The surface that the binder covered on the bacterial sulfurtransferase-like selenium metabolism protein YedF ran from the N-terminal loop across a pair of strands to the neighbouring helices. It mixed nonpolar side chains with charged ones and exposed backbone.

Target sequence: MPMPDSETVLLIPRYGMGNAEPDLQLKVMSTYLKLLDENNLLPAIICFYTEGVKLTVEGSPVLDVLQSLEAKGVRIIVCVNCLTYYDLSDKFRVGIECGLTDIIEAQWHASKVLSL

Starting sequence of the 66-residue helical minibinder: QSRREREYEEERRLLEYFGQSREGYEYFRDNEEYYSRRLMRRYRDNPRVRRLYDDFMREGRRRYGD

Predicted complex (target, then binder):
């Protein structure tokens, strides 16, 4: 059975990856997460904040893959103040609402932090 | 149904995943801080989740001689 990598924390602050057109950025982000899931490259925690929280709400193309990662023991934590800022609290669908303090604690305990 | 019931079911499924093997039990035991206490308000605020974790750890100690 695959276990998450206890040394690795993933930060997702954006609705996409890279520097390109928005639809390409989102497509690459979706593919990245799908490949993590398919290849069992499992961070211990994935942290969503600022624009990245849009990936955790109704309508996001990655809800199913995030749920699959959760089912394999990956913790998903999502900045509650960011959800409120975007008026998305009612649409939140995956993960655990948290404060920025929780994201900081994840960053400072990890041996490896990957920010997308 | 209720927030606490949803939290309980989510944690129960997580522990079912880790409870399938010695490796899963040991991973959870050795990484408890990612699952309880500091990062999990539901652990601190939901007595059913706390009991679920306590039961999981007790069974793991019994089964694997920990």
């Amino acid at each position: 059975m695959p276990m998450p990598d206890s040394e690795t924390v993933l930060l997702i602050p954006r609705y996409g990856m890279g520097n390109a057109e928005p639809d390409l950025q989102l497509k690459v982000m979706s593919t990245y997460l799908k490949l993590l899931d398919e290849n069992n490259l499992l961070p211990a925690i994935i942290c969503f904040y600022t624009e990245g929280v849009k990936l955790t709400v109704e309508g996001s193309p990655v809800l199913d893959v995030l749920q699959s990662l959760e089912a394999k023991g990956v913790r998903i934590i999502v900045c509650v103040n960011c959800l409120t800022y975007y008026d998305l609290s009612d649409k939140f669908r995956v993960g655990i609402e948290c404060g920025l303090t929780d994201i900081i604690e994840a960053q400072w305990h990890a041996s490896k932090v990957l920010s997308l | 149904q209720s927030r606490r019931e949803r939290e309980y079911e989510e944690e129960r499924r997580l522990l079912e995943y880790f409870g399938q093997s010695r490796e899963g039990y040991e991973y959870f035991r050795d990484n408890e801080e990612y699952y309880s206490r500091r990062l999990m308000r539901r652990y601190r605020d939901n007595p059913r989740v706390r009991r679920l974790y306590d039961d999981f750890m007790r069974e793991g100690r019994r089964r694997y001689g920990d």

All structures and binding effects described here were predicted by computation, and none was measured at the bench. In each trial, a script made swaps in the parent sequence, meaning the best design so far. The swaps were carried forward only if they brought a predicted gain.

Trial 1 made the swaps Y27F and N31Q in the binder's second helix. Y27 had rested against target M3, P4 and S6, while N31 had only grazed S6. The result was a predicted loss. The variant could not be placed reliably on the target, so its contacts were unknown. The tyrosine hydroxyl may have mattered, but the longer amide at position 31 could also have been responsible.

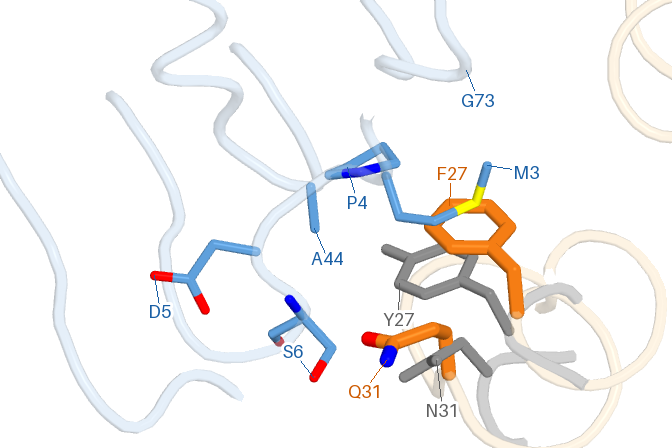
Binder swaps Y27F and N31Q are overlaid on the parent's pose near target M3, P4 and S6, with old side chains gray, new ones orange and target residues blue. The close-ups each come from a single predicted structure, whose polar contacts are dashed; some don't hold up in repeat predictions, and the text doesn't count them.

Trial 2 combined Y35K in the second helix with Y53W in the fourth. Y35 had hydrogen-bonded to the backbone of target G73 and leaned on target R75, to which Y53 had also made a hydrogen bond. The pair was expected to reduce affinity. No dependable pose emerged, though a lysine beside an arginine could plausibly have added repulsion, and tryptophan lacked the hydroxyl of Y53.

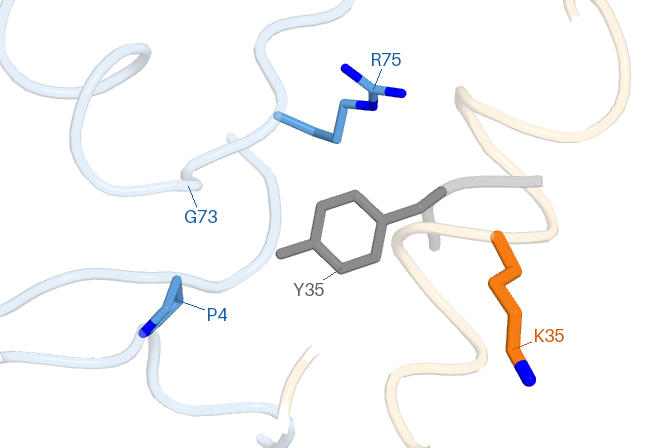
Y35K is overlaid on the parent's pose beside target P4, G73 and R75.

Trial 3 paired Y17H in the first helix with R38K in the second. Y17 had touched target M1, M3 and K72 and bonded to the P2 backbone, and R38 had formed a salt bridge with target E105. Predicted affinity was about unchanged, so the parent sequence stayed. H17 kept the tyrosine's contacts and added a bond to the K72 backbone, whereas K38 scarcely reached E105. The binder shifted, and new contacts, including a salt bridge from its E32 to target R75, may have offset those it lost.

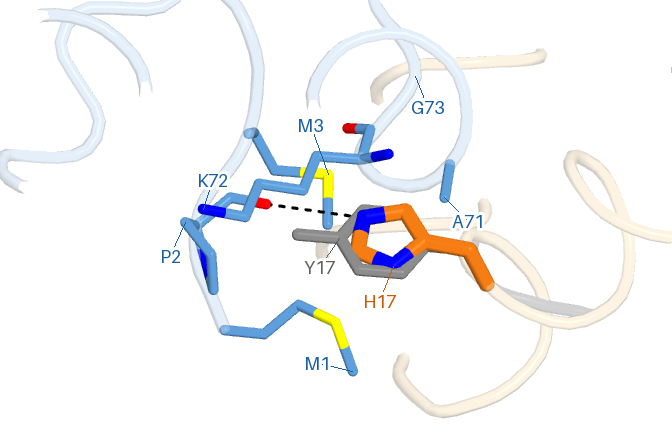
Y17H is shown with target M1, P2, M3 and K72.

Trial 4 introduced L39R in a binder loop and R42A in the third helix, whose original side chains had lain against target D102 and I96, respectively. Neither a gain nor a loss was predicted. The pose moved and neither new residue held a lasting contact, which suggested that the old contacts had contributed little.

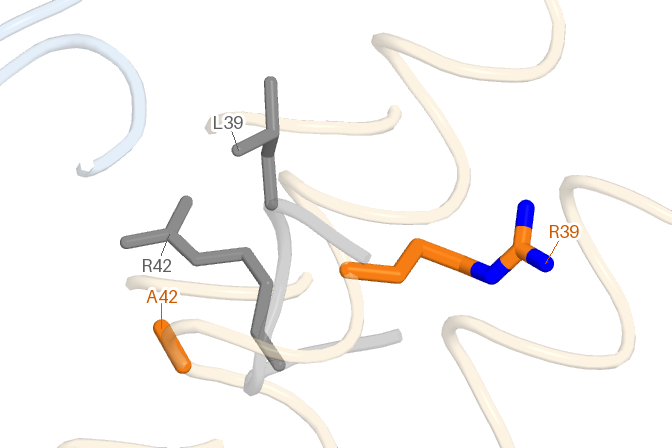
L39R and R42A are shown with the old binder laid onto the new pose and no target residue near enough to draw.

In trial 5, the swaps were E11D in the first helix and E23L in the second. E11 had made a salt bridge with target R75, and E23 had touched target M3. A predicted loss followed, with no trustworthy placement of the binder. The shorter aspartate may have struggled to reach R75, although its effect could not be separated from the leucine's.

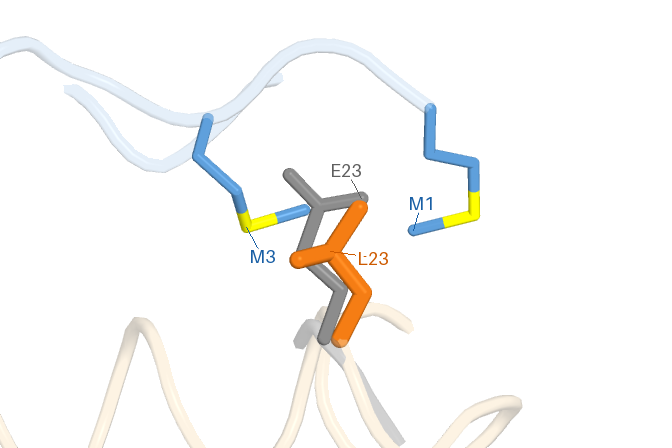
E23L is overlaid on the parent's pose near target M1 and M3.

Trial 6 made Q20L and Y27M, both facing the target's N-terminal loop. Q20, in the first helix, had contacted target M1, and Y27 had covered target M3, P4 and S6. These swaps were expected to reduce affinity, and the pose was uncertain. A flexible methionine was perhaps a poor substitute for tyrosine, but the loss of the glutamine may have contributed.

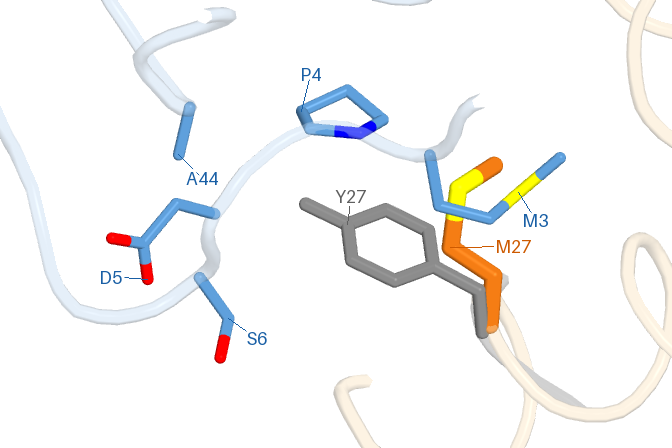
Y27M is overlaid on the parent's pose near target M3, P4 and S6.

Trial 7 changed the first helix with E10Y and L14Q. E10 had made no lasting contact, and L14 had sat against target G73. The predicted gain was large, and the variant became the parent sequence. Y10 lay against target E70, G95 and I96 and hydrogen-bonded to E70 and the I76 backbone. Q14 stayed on G73 and bonded to the E70 backbone. As the pose shifted, binder R6 and R41 gained salt bridges to target E97 and E105, while binder Y35 lost its contacts. Tyrosine probably suited this spot because its ring covered surface while its hydroxyl found polar partners, although neither swap was tested alone.

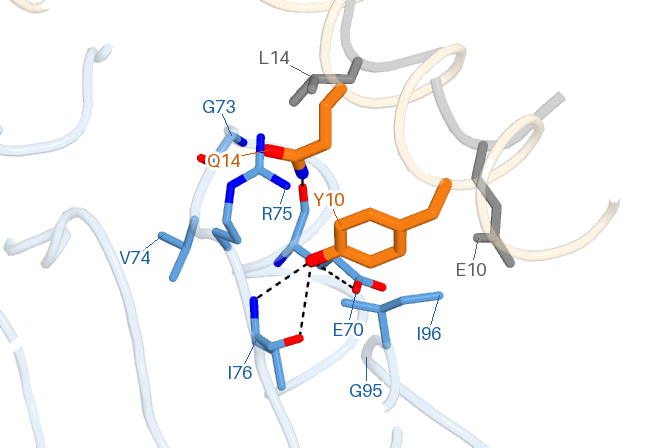
E10Y and L14Q are shown with target E70, G73, I76, G95 and I96.

Trial 8 replaced two tyrosines through Y17Q and Y27T. Y17 had spanned target M1, M3, K72 and G73 and bonded to the P2 backbone, while Y27 had met target P4 and S6. Together the swaps gave a large predicted loss. Q17 retained only K72, T27 merely brushed M3, and binder Q14 lost its contacts too. The smaller polar side chains apparently could not cover the N-terminal loop as the rings had.

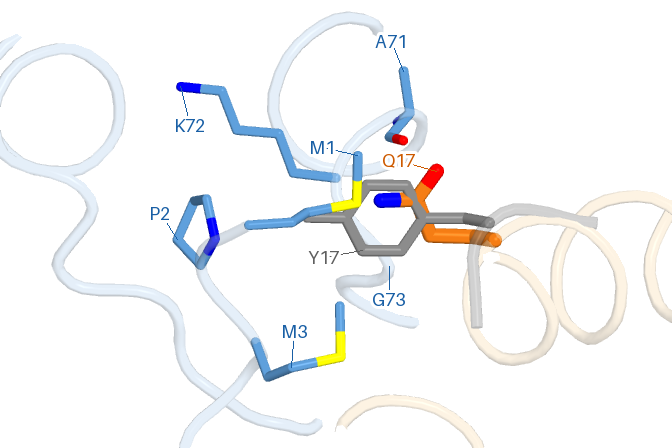
Y17Q is shown with target M1, P2, M3, K72 and G73.

Trial 9 joined Y17Q to Y34K in the second helix. Y17 had the contacts just described, and Y34 had rested on target H109. This combination was expected to reduce affinity sharply. K34 found a salt bridge with target E7, but Q17 only skimmed target A71, and binder Q20 left target M1. A new charge pair seemed insufficient to repay the lost aromatic packing.

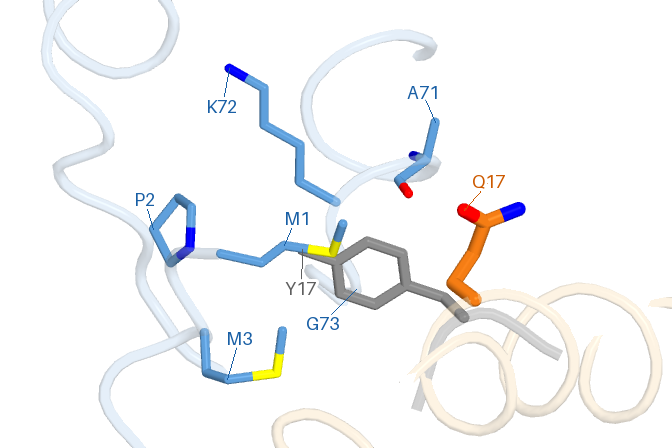
Y17Q is shown with target M1, M3, A71 and K72.

Trial 10 tested E11F with R41D in the third helix. E11 had paired with target R75, while R41 had touched target T101 and formed salt bridges with D102 and E105. A large loss was predicted. F11 settled against target I96, and D41 had no stable partner. Both swaps removed complementary charges, and the aspartate may also have been repelled by the acidic target helix.

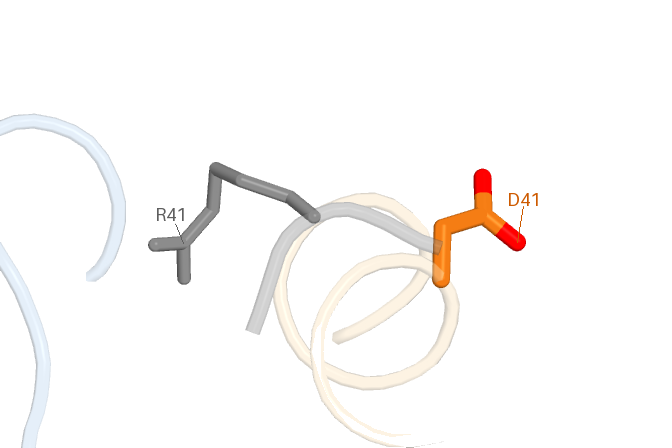
R41D is shown with the old binder laid onto the new pose and no target residue within drawing range.

Trial 11 combined R41D with Y53N, replacing the arginine beside target T101, D102 and E105 and the tyrosine bonded to target R75. The outcome was a predicted loss. Neither new residue engaged the target steadily, and binder F18 came away from target P4. Shorter side chains probably could not span the gap, and the recurring loss cast suspicion on D41 without isolating it.

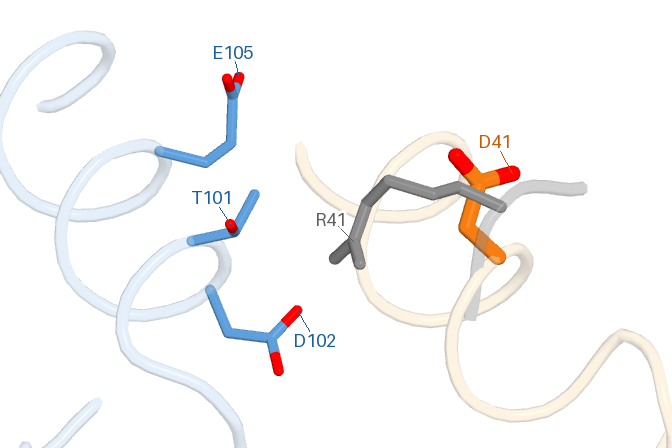
R41D is shown with target T101, D102 and E105.

Trial 12 brought in Y10D and Y34F. Y10 had engaged target E70, I76, G95 and I96, and Y34 had leaned on target H109. The swaps were expected to reduce affinity greatly. F34 preserved the H109 contact, but D10 placed a negative charge near E70, and the binder shifted. Lost packing and hydrogen bonds at position 10, compounded by repulsion, offered the likeliest explanation.

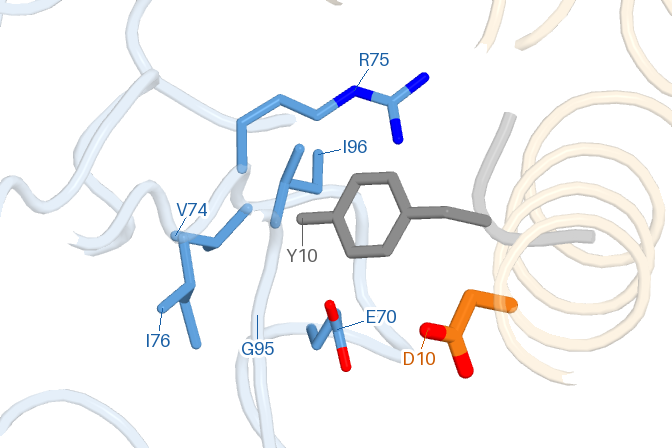
Y10D is shown with target E70, I76, G95 and I96.

Trial 13 made Q14L and R42Y. Q14 had touched target G73 and bonded to the E70 backbone, while R42 had bonded to the backbone of target E97 and paired with D102. There was a predicted gain, and both swaps entered the parent sequence. L14 nestled against target G73 and R75, binder Y35 returned to R75, and Y42 hardly reached target I96. Better nonpolar packing around the long R75 side chain may have outweighed the polar contacts given up.

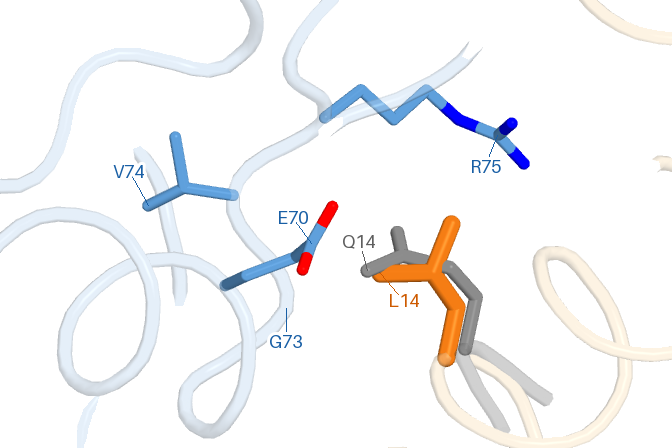
Q14L is shown with target E70, G73, V74 and R75.

Trial 14 paired R6Q in the first helix with Y42D. R6 had formed a salt bridge with target E97, and Y42 had grazed target I96. The pair was expected to enhance affinity and was carried forward. Q6 made only glancing contact with I96 and E97, and D42 had no steady partner, so their own contacts did not explain the result. The benefit may have been indirect, since binder R3 now lay on I96 and binder R13 paired with target E70.

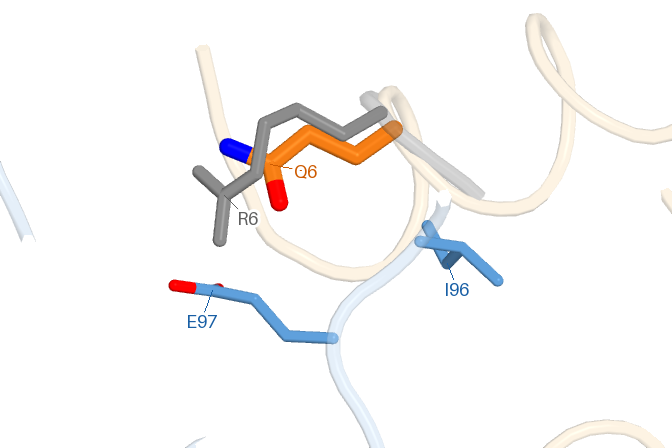
R6Q is shown with target I96 and E97.

Trial 15 altered the first helix with L14Q and F18V. L14 had contacted target G73 and R75, and F18 had covered target M3, P4 and G73. This produced a predicted loss. Q14 kept the leucine's contacts and added bonds to the backbone of target E70 and V74, but V18 scarcely met M3, and binder R13 lost its salt bridge. Since glutamine had been compatible with a gain in trial 7, the missing phenyl ring was a plausible cause, though Q14 may have shared the cost.

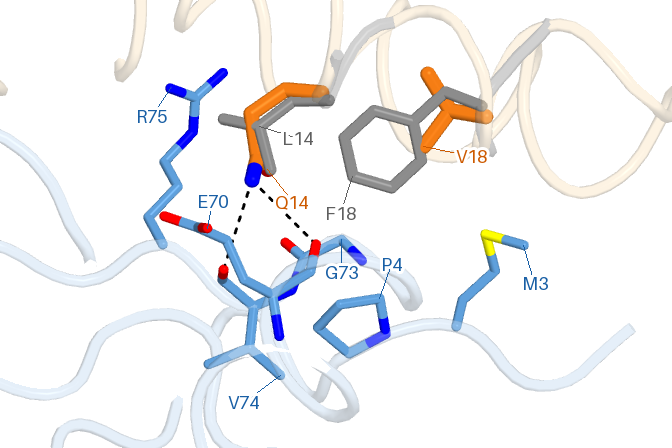
L14Q and F18V are shown with target M3, P4, E70, G73 and R75.

Trial 16 introduced Y34H and R41M. In this parent sequence, Y34 had rested on target H109 and bonded to the E105 backbone, while R41 had only brushed target D102. The predicted loss was large. M41 reached E105, but H34 held no lasting contact, and binder R3, R13 and Y35 also lost interactions. The smaller, more polar ring may have failed to hold this edge of the interface, with effects that spread across the binder.

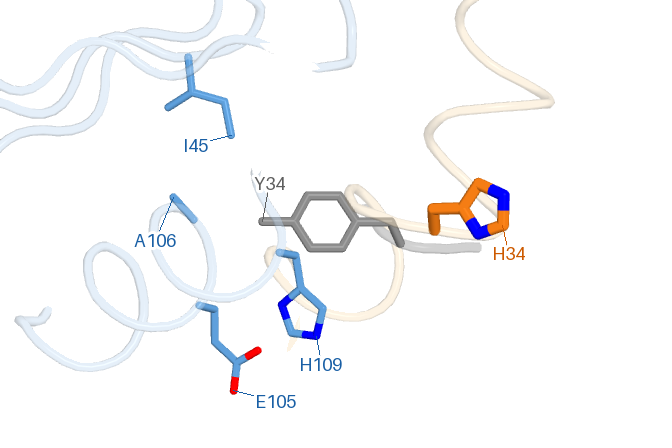
Y34H is shown with target I45, E105, A106 and H109.

The best design overall came from trial 14 and showed a large predicted gain over the start. It carried R6Q, E10Y and R42D, with position 14 restored to leucine.

Final sequence: QSRREQEYEYERRLLEYFGQSREGYEYFRDNEEYYSRRLMRDYRDNPRVRRLYDDFMREGRRRYGD

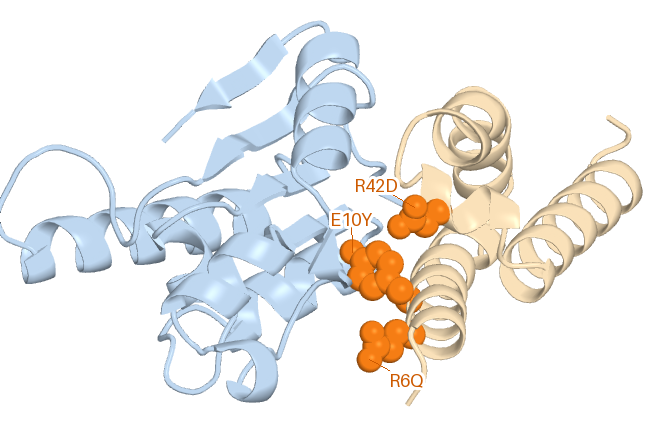
The final complex is shown with the target pale blue, the binder pale orange and the side chains that differ from the start as orange spheres.

Taken together, the predictions favored a binder that laid aromatic side chains across YedF and supported them with complementary charges, though paired swaps left individual contributions uncertain. Binder position 10 suited a tyrosine that could both pack and hydrogen-bond among target E70, I76, G95 and I96. The target's N-terminal loop was best covered by binder Y17, F18 and Y27, with histidine apparently tolerated at 17. Position 34 favored a large ring against target H109, and position 14 leaned toward leucine beside target G73 and R75, with binder Y35 also on R75. In the best design, binder E11, R13 and R38 formed salt bridges with target R75, E70 and E105, respectively.

The predictions argued against trading the rings at binder positions 17, 18, 27 and 34 for small or flexible side chains, and against disturbing E11. They also disfavored an acid at binder position 10, next to target E70, or at 41, next to target D102 and E105. Positions 6 and 42 were more forgiving, and neither needed its original arginine.